# Side-chain swaps in an antibody Fv directed at a mycobacterial response regulator

The surface covered by the binder centred on a helix and the loop that follows it, and extended onto neighbouring helices and loops. The target was a Mycobacteriaceae response regulator with a CheY-like receiver domain and a helix-turn-helix DNA-binding domain, of which the sequence used appears to be the receiver portion. All structures and binding effects here are model predictions, and experiments might show otherwise.

Target sequence: MRCLIVDDSAVFVHAACHLLEHQGVTVVGVASTSEEASLRFAELRPDVTLVDVEFGDESGFDVAEQLHAIAPSAPLILVSTHIADHFAEMIASSPSVGFITKSGLTAEAILDLLGGSVEPQDGDRH

Starting Fv: VH: QVQLVESGPALVKPTQTLTLTCSFSGFSLSTSNLGASWIRQPPGKALEWLALIYSSDKKRYSSSLKTRLTISKDTSKSQVVLTMTNMDPVDTATYYCARLAVFDEYGHQGLDLWGRGTLVTVSS VL: QPVLTQPPSASGTPGQRVTISCSGSSSNIRYQAVSWYQQVPGTAPKLLIYGNNKRPSGVPDRFSGSKSATSASLAISGLQSEDEADYYCAAKDTIDYDPLVFGGGTKLTVL

Folding the sequences together gives this model.
Amino acid sequence: MRCLIVDDSAVFVHAACHLLEHQGVTVVGVASTSEEASLRFAELRPDVTLVDVEFGDESGFDVAEQLHAIAPSAPLILVSTHIADHFAEMIASSPSVGFITKSGLTAEAILDLLGGSVEPQDGDRH
Amino acid sequence: QVQLVESGPALVKPTQTLTLTCSFSGFSLSTSNLGASWIRQPPGKALEWLALIYSSDKKRYSSSLKTRLTISKDTSKSQVVLTMTNMDPVDTATYYCARLAVFDEYGHQGLDLWGRGTLVTVSS
Amino acid sequence: QPVLTQPPSASGTPGQRVTISCSGSSSNIRYQAVSWYQQVPGTAPKLLIYGNNKRPSGVPDRFSGSKSATSASLAISGLQSEDEADYYCAAKDTIDYDPLVFGGGTKLTVL
Repeated sequence: MRCLIVDDSAVFVHAACHLLEHQGVTVVGVASTSEEASLRFAELRPDVTLVDVEFGDESGFDVAEQLHAIAPSAPLILVSTHIADHFAEMIASSPSVGFITKSGLTAEAILDLLGGSVEPQDGDRH
Repeated sequence: QVQLVESGPALVKPTQTLTLTCSFSGFSLSTSNLGASWIRQPPGKALEWLALIYSSDKKRYSSSLKTRLTISKDTSKSQVVLTMTNMDPVDTATYYCARLAVFDEYGHQGLDLWGRGTLVTVSS
Repeated sequence: QPVLTQPPSASGTPGQRVTISCSGSSSNIRYQAVSWYQQVPGTAPKLLIYGNNKRPSGVPDRFSGSKSATSASLAISGLQSEDEADYYCAAKDTIDYDPLVFGGGTKLTVL
């Protein structure tokens, strides 16, 4: 799985790259601005893109809409330091497949959103 | 008790503009994570989504019909209004109002409360 | 034409388990949450499943949802005569950014 991270926090990016690569996710790029995100997203064609909702002076929801315009079928996941109840509607109305807290970010959390199921691997047996 | 009721004309002539009002009670569209949607169903045919408005006033329209549709809400009147221009006999359908709920912080949503629908016939 | 494809009909006998499929694509079912609606003839639709496999309050646990790749399924166990209805899948479609696209519907007959 090839992952692009869109986040301007060097501390988070470093920790996320280390964690995800240990769990078998390849971080193919990092973008710290919306312009860089658009260029990297188009160039790298990641399997999944993580977009920080708290992204500098820009909204991560706006960046997700920009990336969606480039490749409408490509999965986007929103990330944030904290969940606040007011993000639920913004997530629902966004082109993202879902949301993960930065503290809950794992390869399993990403795969769960991309698979859309919490059932066993062989889901037709239950 | 929680309800939605559709109101508007039963008969519209071709080329006219349809205006439908959804009146709701027992909840507020200023409540976070609640919105409204319009759906239609031609007789004997499938459901077709038309338009949606979130509590934030963010709006979405069916891509095939977006040039003909306008959705708005008036929270103080507990109403959502759909306008559809240039009506044609193929637009004859039952029109439903439904509440949109965003159920969780992951943005999972659904239409969890529906009105009874109102039949609109488009004929000369 | 519906973006989401369902079989036009399904049938079963009381007590059986039946499944209704919904076929989509990478722009919808693959990555977007699926919901299911029940419409008893002459009535408005009712939400059965949201978030692929979650039931709103009041929906019996004999209704369940699942998905794999670009296909979703609604399963009804312990089939009852009151389950005779039309069933619709729905999902967001990201090609045209439609937050809710319905399948063509499946008429379930209880024999």

HC and LC denote the binder's heavy and light chains, each numbered sequentially and not by an antibody scheme. Residues without a chain label belong to the target.

In the starting model, HC Asn33, Ser55 and Ser56 hydrogen-bonded to Glu89, while HC Val102 lay against Ala88, Glu89 and Ala92. HC Lys58 and Arg60 formed salt bridges with Glu65. The LC reached the loop around Pro95 and a hydrophobic patch formed by Pro75, Val97 and Leu114.

## Round 1: LC Q32R

With the LC Q32R mutant, predicted target binding was essentially preserved. In CDR-L1, LC Gln32 had only grazed Pro95, Ser96 and Val97. The longer arginine hydrogen-bonded to the Ser96 backbone and rested against Val97, and LC Tyr97 gained a bond to the Ser94 backbone. The cost of ordering and desolvating a flexible, charged side chain may have offset these additions. The starting design was retained.

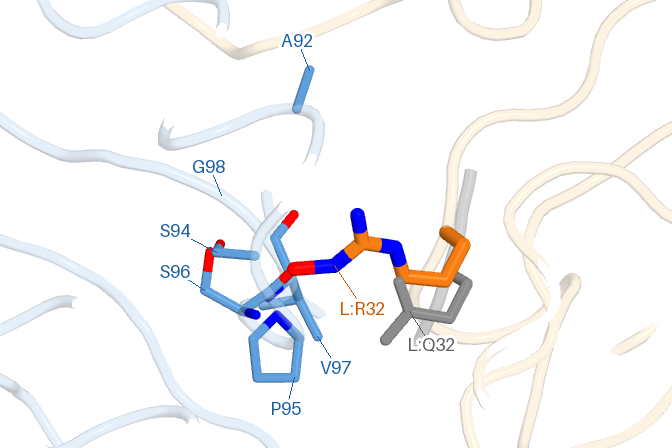
LC Q32R beside target residues Ala92 and Ser94 to Gly98, with the old side chain in gray, the new one in orange and the target's residues in blue. These views use one predicted model apiece and draw its polar contacts as dashes; the text follows the consensus of the predictions, so the two can differ.

## Round 2: HC Y54W

In this model, HC Y54W appeared to leave the binder better at binding the target. Tyrosine and tryptophan both lay against Glu89 and Ser93 from CDR-H2, so the larger ring may simply have covered the same helical surface more fully.

Farther away, LC Asn53 gained contact with Gln121, and LC Ala69 formed a backbone-to-backbone hydrogen bond with Gly116, both in the target's C-terminal tail. HC Arg60 lost its bond to the Ser93 backbone. The gain therefore need not have been purely local. This variant became the best design so far.

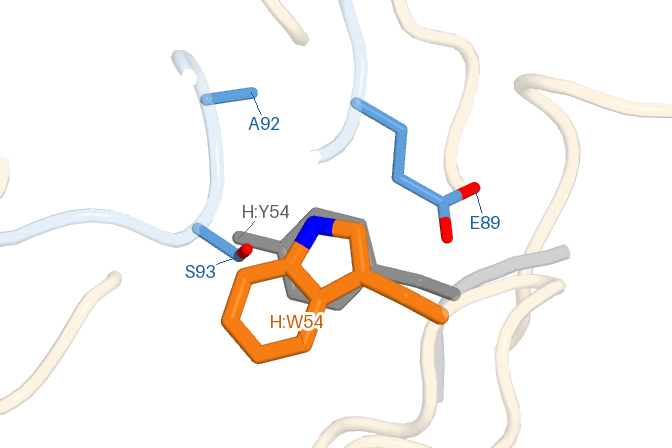
HC Y54W with target residues Glu89, Ala92 and Ser93.

## Round 3: LC Q32N

The binder was altered by LC Q32N, and its predicted grip on the target loosened sharply. Asparagine keeps the amide of glutamine but is a methylene shorter. It still brushed Ser96 and Val97 and no longer reached Pro95. So small a change in contacts did not explain so large a drop. The swap was discarded.

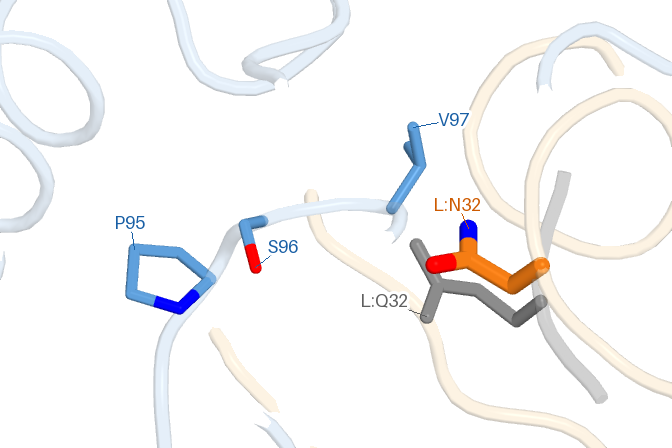
LC Q32N with target residues Pro95, Ser96 and Val97.

## Round 4: HC K58Y

In terms of predicted binding, HC K58Y was a step backward from the best design so far. The CDR-H2 lysine had formed a salt bridge with Glu65, hydrogen-bonded to both the side chain and backbone of Ser93, and leaned against that residue. Tyrosine lay against Met90 and Ser93 but made none of those polar contacts.

Nearby, HC Trp54 traded its packing on Ser93 for a hydrogen bond and picked up Ala92, which HC Val102 lost. HC Ser55 also lost its backbone bond to Glu89. A flexible cation seemingly suited this acidic, polar site better than a neutral ring, and the lysine was kept.

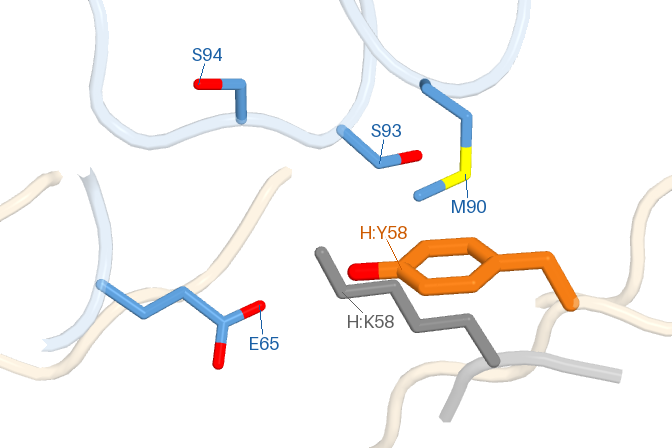
HC K58Y with target residues Glu65, Met90, Ser93 and Ser94.

## Round 5: LC N53D

For LC N53D, the predicted call was worse binding. In CDR-L2, LC Asn53 had nestled against Val118 and Gln121 and hydrogen-bonded to the Glu119 backbone. Aspartate had only a glancing contact with His126. LC Tyr97 gained contact with His68, but LC Asn52, Ser66 and Lys67 lost interactions with Val118 or Pro120.

Aspartate has nearly the shape of asparagine, but its side chain cannot donate a hydrogen bond and brings negative charge to an already acidic tail. Either difference could have released that segment. The swap was not carried forward.

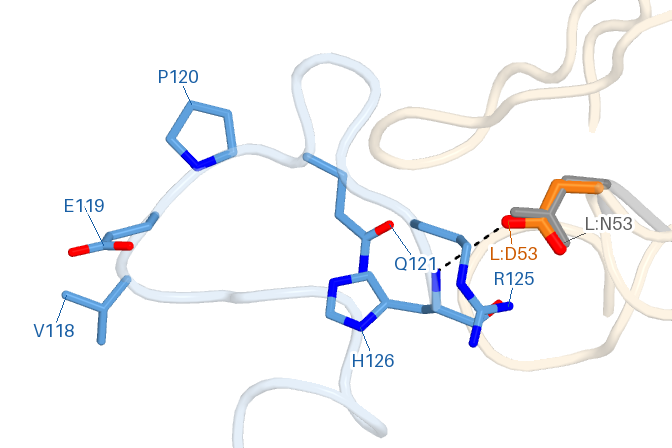
LC N53D with target residues Val118 to Gln121, Arg125 and His126.

## Round 6: HC N33Y/LC Y31K

The predicted effect of HC N33Y/LC Y31K on target binding was a probable impairment, and a large one. HC Asn33 in CDR-H1 had hydrogen-bonded to Glu89, and LC Tyr31 in CDR-L1 had covered Val97 and Leu114. The variant could not be placed reliably on the target, so its contacts were unknown.

A bulky ring might have crowded the helix, or lysine might have been a poor cover for the hydrophobic patch. The two effects could not be separated, and both swaps were dropped.

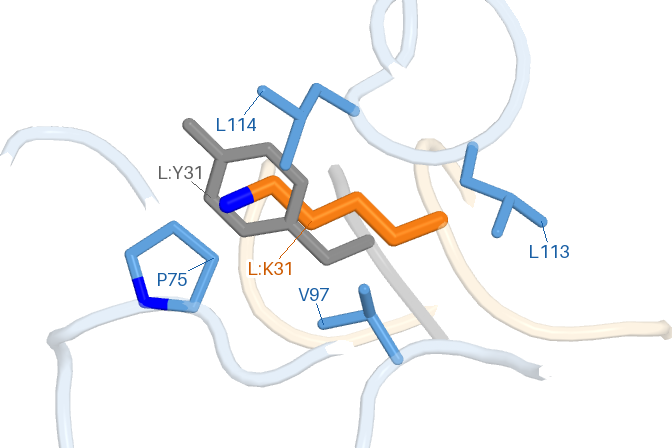
LC Y31K with target residues Pro75, Val97, Leu113 and Leu114.

## Round 7: HC R60Y/LC Y97I

With the HC R60Y/LC Y97I mutant, predicted target binding was greatly diminished. HC Arg60 in CDR-H2 had paired with Glu65. LC Tyr97 in CDR-L3 had lain along Ser94 and Pro95 while hydrogen-bonding to the backbone of Ser93 and Ser94.

Again, no trustworthy bound arrangement emerged. The pair removed a positive charge and a hydroxyl-bearing ring from adjoining parts of the interface, and either loss could have been responsible. Neither swap was kept.

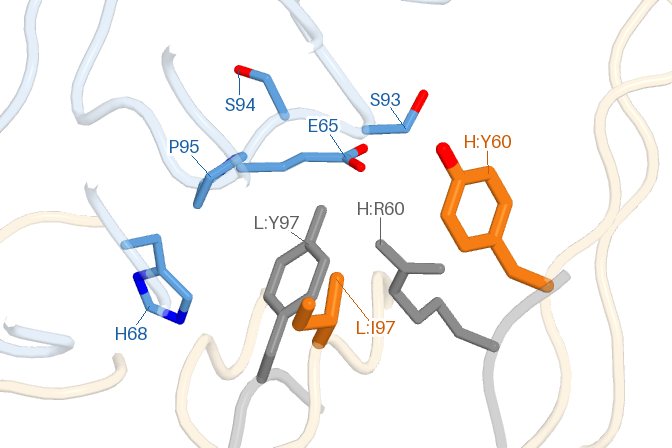
HC R60Y/LC Y97I with target residues Glu65, His68, Ser93, Ser94 and Pro95.

## Round 8: HC N33H

In this model, HC N33H appeared to leave the binder no better or worse at binding the target. Histidine gave up the asparagine's hydrogen bonds to Glu89, and instead rested on Asp85 and bonded to its backbone. HC Tyr106 gained contact with Ile83, and LC Asp61 with Gly123. One polar attachment apparently substituted for another, suggesting that asparagine was not essential here. The best design so far was unchanged.

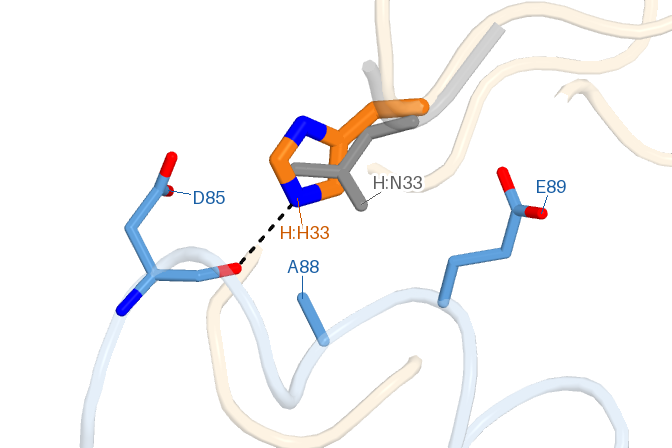
HC N33H with target residues Asp85, Ala88 and Glu89.

## Round 9: LC N53G

LC N53G removed a side chain from the binder, and the predicted grip on the target loosened. Glycine made no lasting contact in place of those with Val118, Glu119 and Gln121. As with aspartate, LC Asn52 and Ser66 let go of the tail while LC Tyr97 gained His68. HC Lys58 also lost its bond to the Ser93 backbone.

Because glycine is uncharged, repulsion could not account for both results at this position. Loss of the asparagine amide was the more plausible common cause, and that residue stayed.

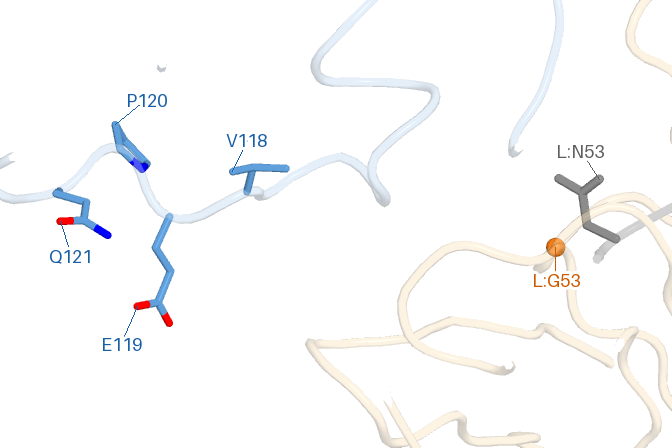
LC N53G with target residues Val118, Glu119, Pro120 and Gln121.

## Round 10: HC W54L/LC Y97P

For predicted binding, HC W54L/LC Y97P was a step down from the best design so far. Leucine kept the tryptophan's contact with Glu89 but not with Ser93. Proline lost the tyrosine's hold on Ser93 to Pro95 and merely skimmed HC-independent ground at His68.

The binder shifted on the target. HC Arg60, HC Tyr106 and LC Gln32 found new contacts, while HC Lys58, HC Val102 and LC Tyr31 lost some. Replacing both aromatic rings with smaller side chains probably left the helix and loop less well covered, although neither swap could be blamed individually. The pair was discarded.

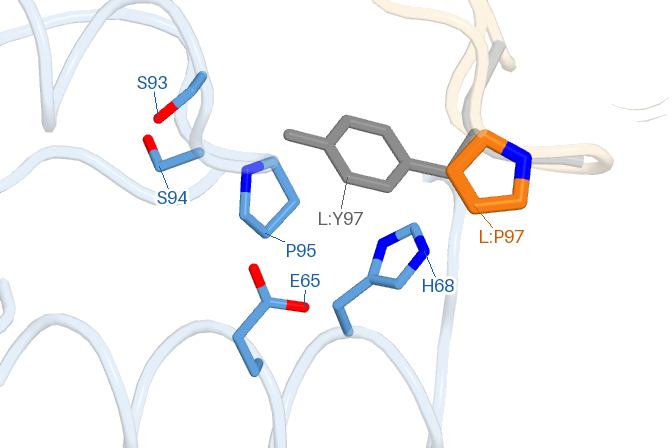
LC Y97P with target residues Glu65, His68, Ser93, Ser94 and Pro95.

## Round 11: HC Y106N

For HC Y106N, the predicted call was much better binding. In CDR-H3, HC Tyr106 had rested against Phe99, a strand residue. Asparagine instead hydrogen-bonded to the Phe99 backbone. The gain came even though HC Lys58 lost its bond to the Ser93 side chain.

An exposed strand edge offers backbone groups that a short amide can satisfy, and this may have suited the site better than a bulky ring. The swap joined HC Y54W in the best design so far.

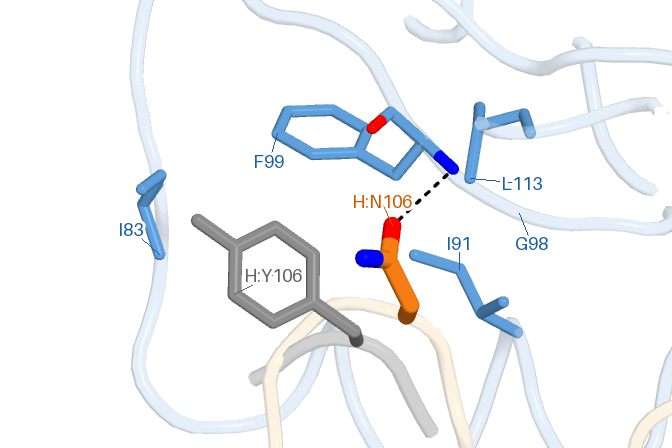
HC Y106N with target residues Ile83, Ile91, Gly98, Phe99 and Leu113.

## Round 12: HC V102I/Q109I

Against the target, HC V102I/Q109I was a probable improvement in predicted binding. Both positions lie in CDR-H3. HC Ile102 covered Ala88, Glu89 and Ala92, as valine had, and HC Ile109 remained as marginal to Ala92 as glutamine had been.

HC Lys58 regained its bond to Ser93, and LC Tyr97 both hydrogen-bonded to and lay against Glu65. Meanwhile, HC Asn33 lost its bonds to Glu89, and HC Ser55 lost its backbone bond to the same residue. Extra aliphatic bulk may have fitted well over the small alanines, but neither swap was tested alone. Both were carried forward.

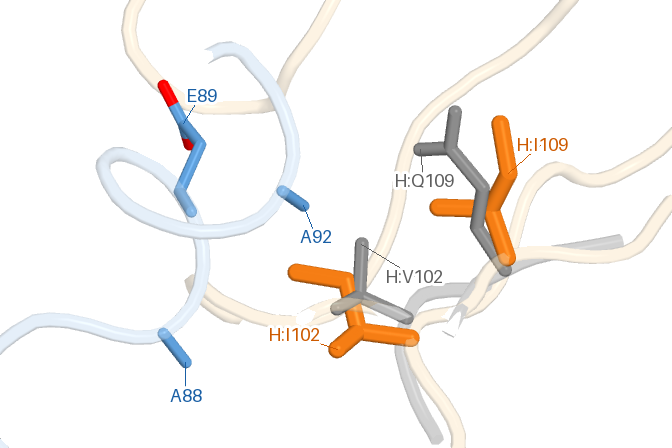
HC V102I/Q109I with target residues Ala88, Glu89 and Ala92.

## Round 13: LC Q32R

When LC Q32R was introduced into the updated design, predicted target binding was diminished. Arginine replaced the light touch of glutamine with hydrogen bonds to the backbone of Pro95 and Ser96. LC Arg17 gained interactions with His126, while LC Tyr97 lost contact with His68.

These changes did not clearly explain the decline. The same swap had been neutral in round 1, so its effect seemed to depend on the surrounding design. Glutamine was retained.

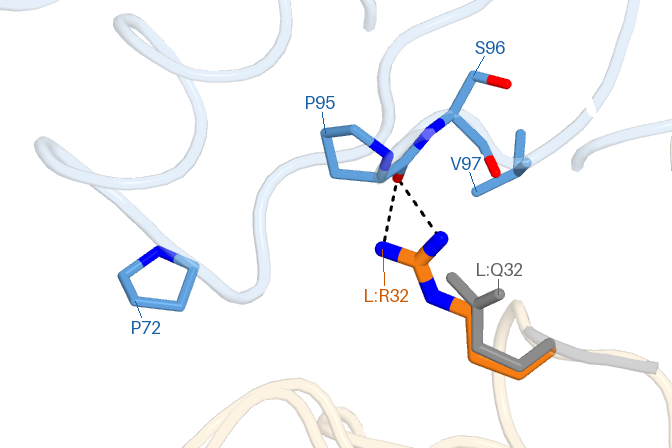
LC Q32R with target residues Pro72, Pro95, Ser96 and Val97.

## Round 14: LC I95N

In this model, LC I95N appeared to make the binder neither better nor worse at binding the target. Isoleucine and asparagine alike only brushed Pro72 and Ser73. This CDR-L3 position probably lay too near the rim for its polarity to matter. The swap was not adopted.

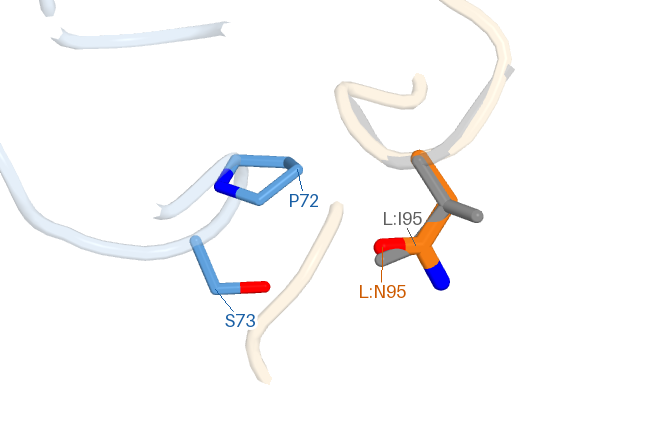
LC I95N with target residues Pro72 and Ser73.

## Round 15: LC K92R

The binder was altered by LC K92R, and its predicted grip on the target stayed much as it was. The CDR-L3 lysine had hydrogen-bonded to the Ser94 backbone. Arginine kept that bond, reached the Ser96 backbone and lay against Pro95, but LC Tyr97 lost contact with His68. Either cation seemed able to serve the loop's carbonyl groups, and the added contacts brought no net benefit. Lysine was kept.

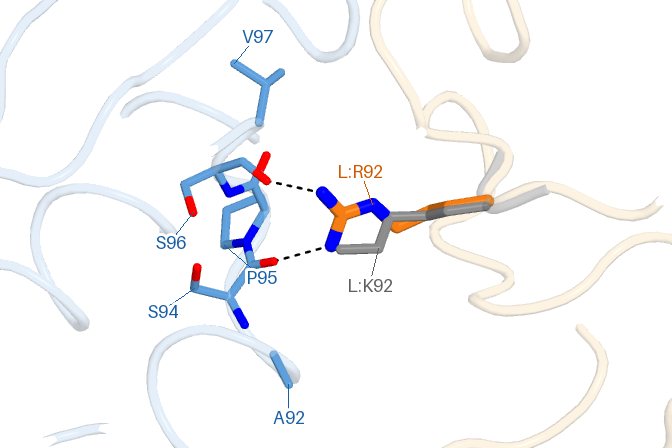
LC K92R with target residues Ala92 and Ser94 to Val97.

## The resulting design

The best design overall carried HC Y54W/V102I/Y106N/Q109I with an unchanged LC. Its predicted binding was far better than that of the starting Fv, and its interface was modelled with confidence.

Final Fv: VH: QVQLVESGPALVKPTQTLTLTCSFSGFSLSTSNLGASWIRQPPGKALEWLALIWSSDKKRYSSSLKTRLTISKDTSKSQVVLTMTNMDPVDTATYYCARLAIFDENGHIGLDLWGRGTLVTVSS VL: QPVLTQPPSASGTPGQRVTISCSGSSSNIRYQAVSWYQQVPGTAPKLLIYGNNKRPSGVPDRFSGSKSATSASLAISGLQSEDEADYYCAAKDTIDYDPLVFGGGTKLTVL

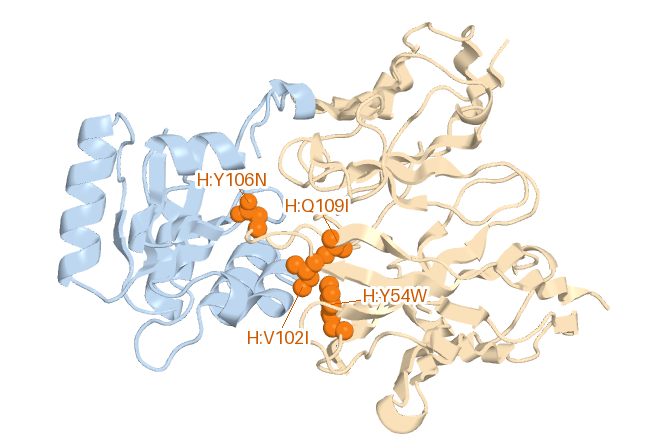
The whole final complex, with the target in pale blue, the binder in pale orange and the side chains that differ from the start as orange spheres.

## What the predictions favored

Along the helix from Ala88 to Ser93, the predictions favored broad nonpolar cover flanked by polar groups. This meant tryptophan at HC 54, isoleucine at HC 102 (tested only together with isoleucine at HC 109), and serines at HC 55 and 56 bonding to Glu89. Lysine was preferred to tyrosine at HC 58, although the final model retained only its Ser93 contacts and no salt bridge to Glu65. The largest gain came from a short amide at HC 106 meeting the Phe99 backbone.

On the LC, asparagine at position 53 helped hold the tail from Val118 to Gln121, alongside backbone bonds from the framework. Either lysine or arginine served at LC 92. LC Tyr31 covered the hydrophobic patch, and LC Tyr97 bridged Glu65, His68 and the loop at Pro95. Both tyrosines appeared worth keeping, though they were replaced only in paired swaps.

The predictions argued against aspartate or glycine at LC 53, against asparagine or arginine in place of LC Gln32, and against the pairs that removed those tyrosines. Additional hydrogen bonds to the Ser94 to Ser96 loop did not by themselves improve predicted binding.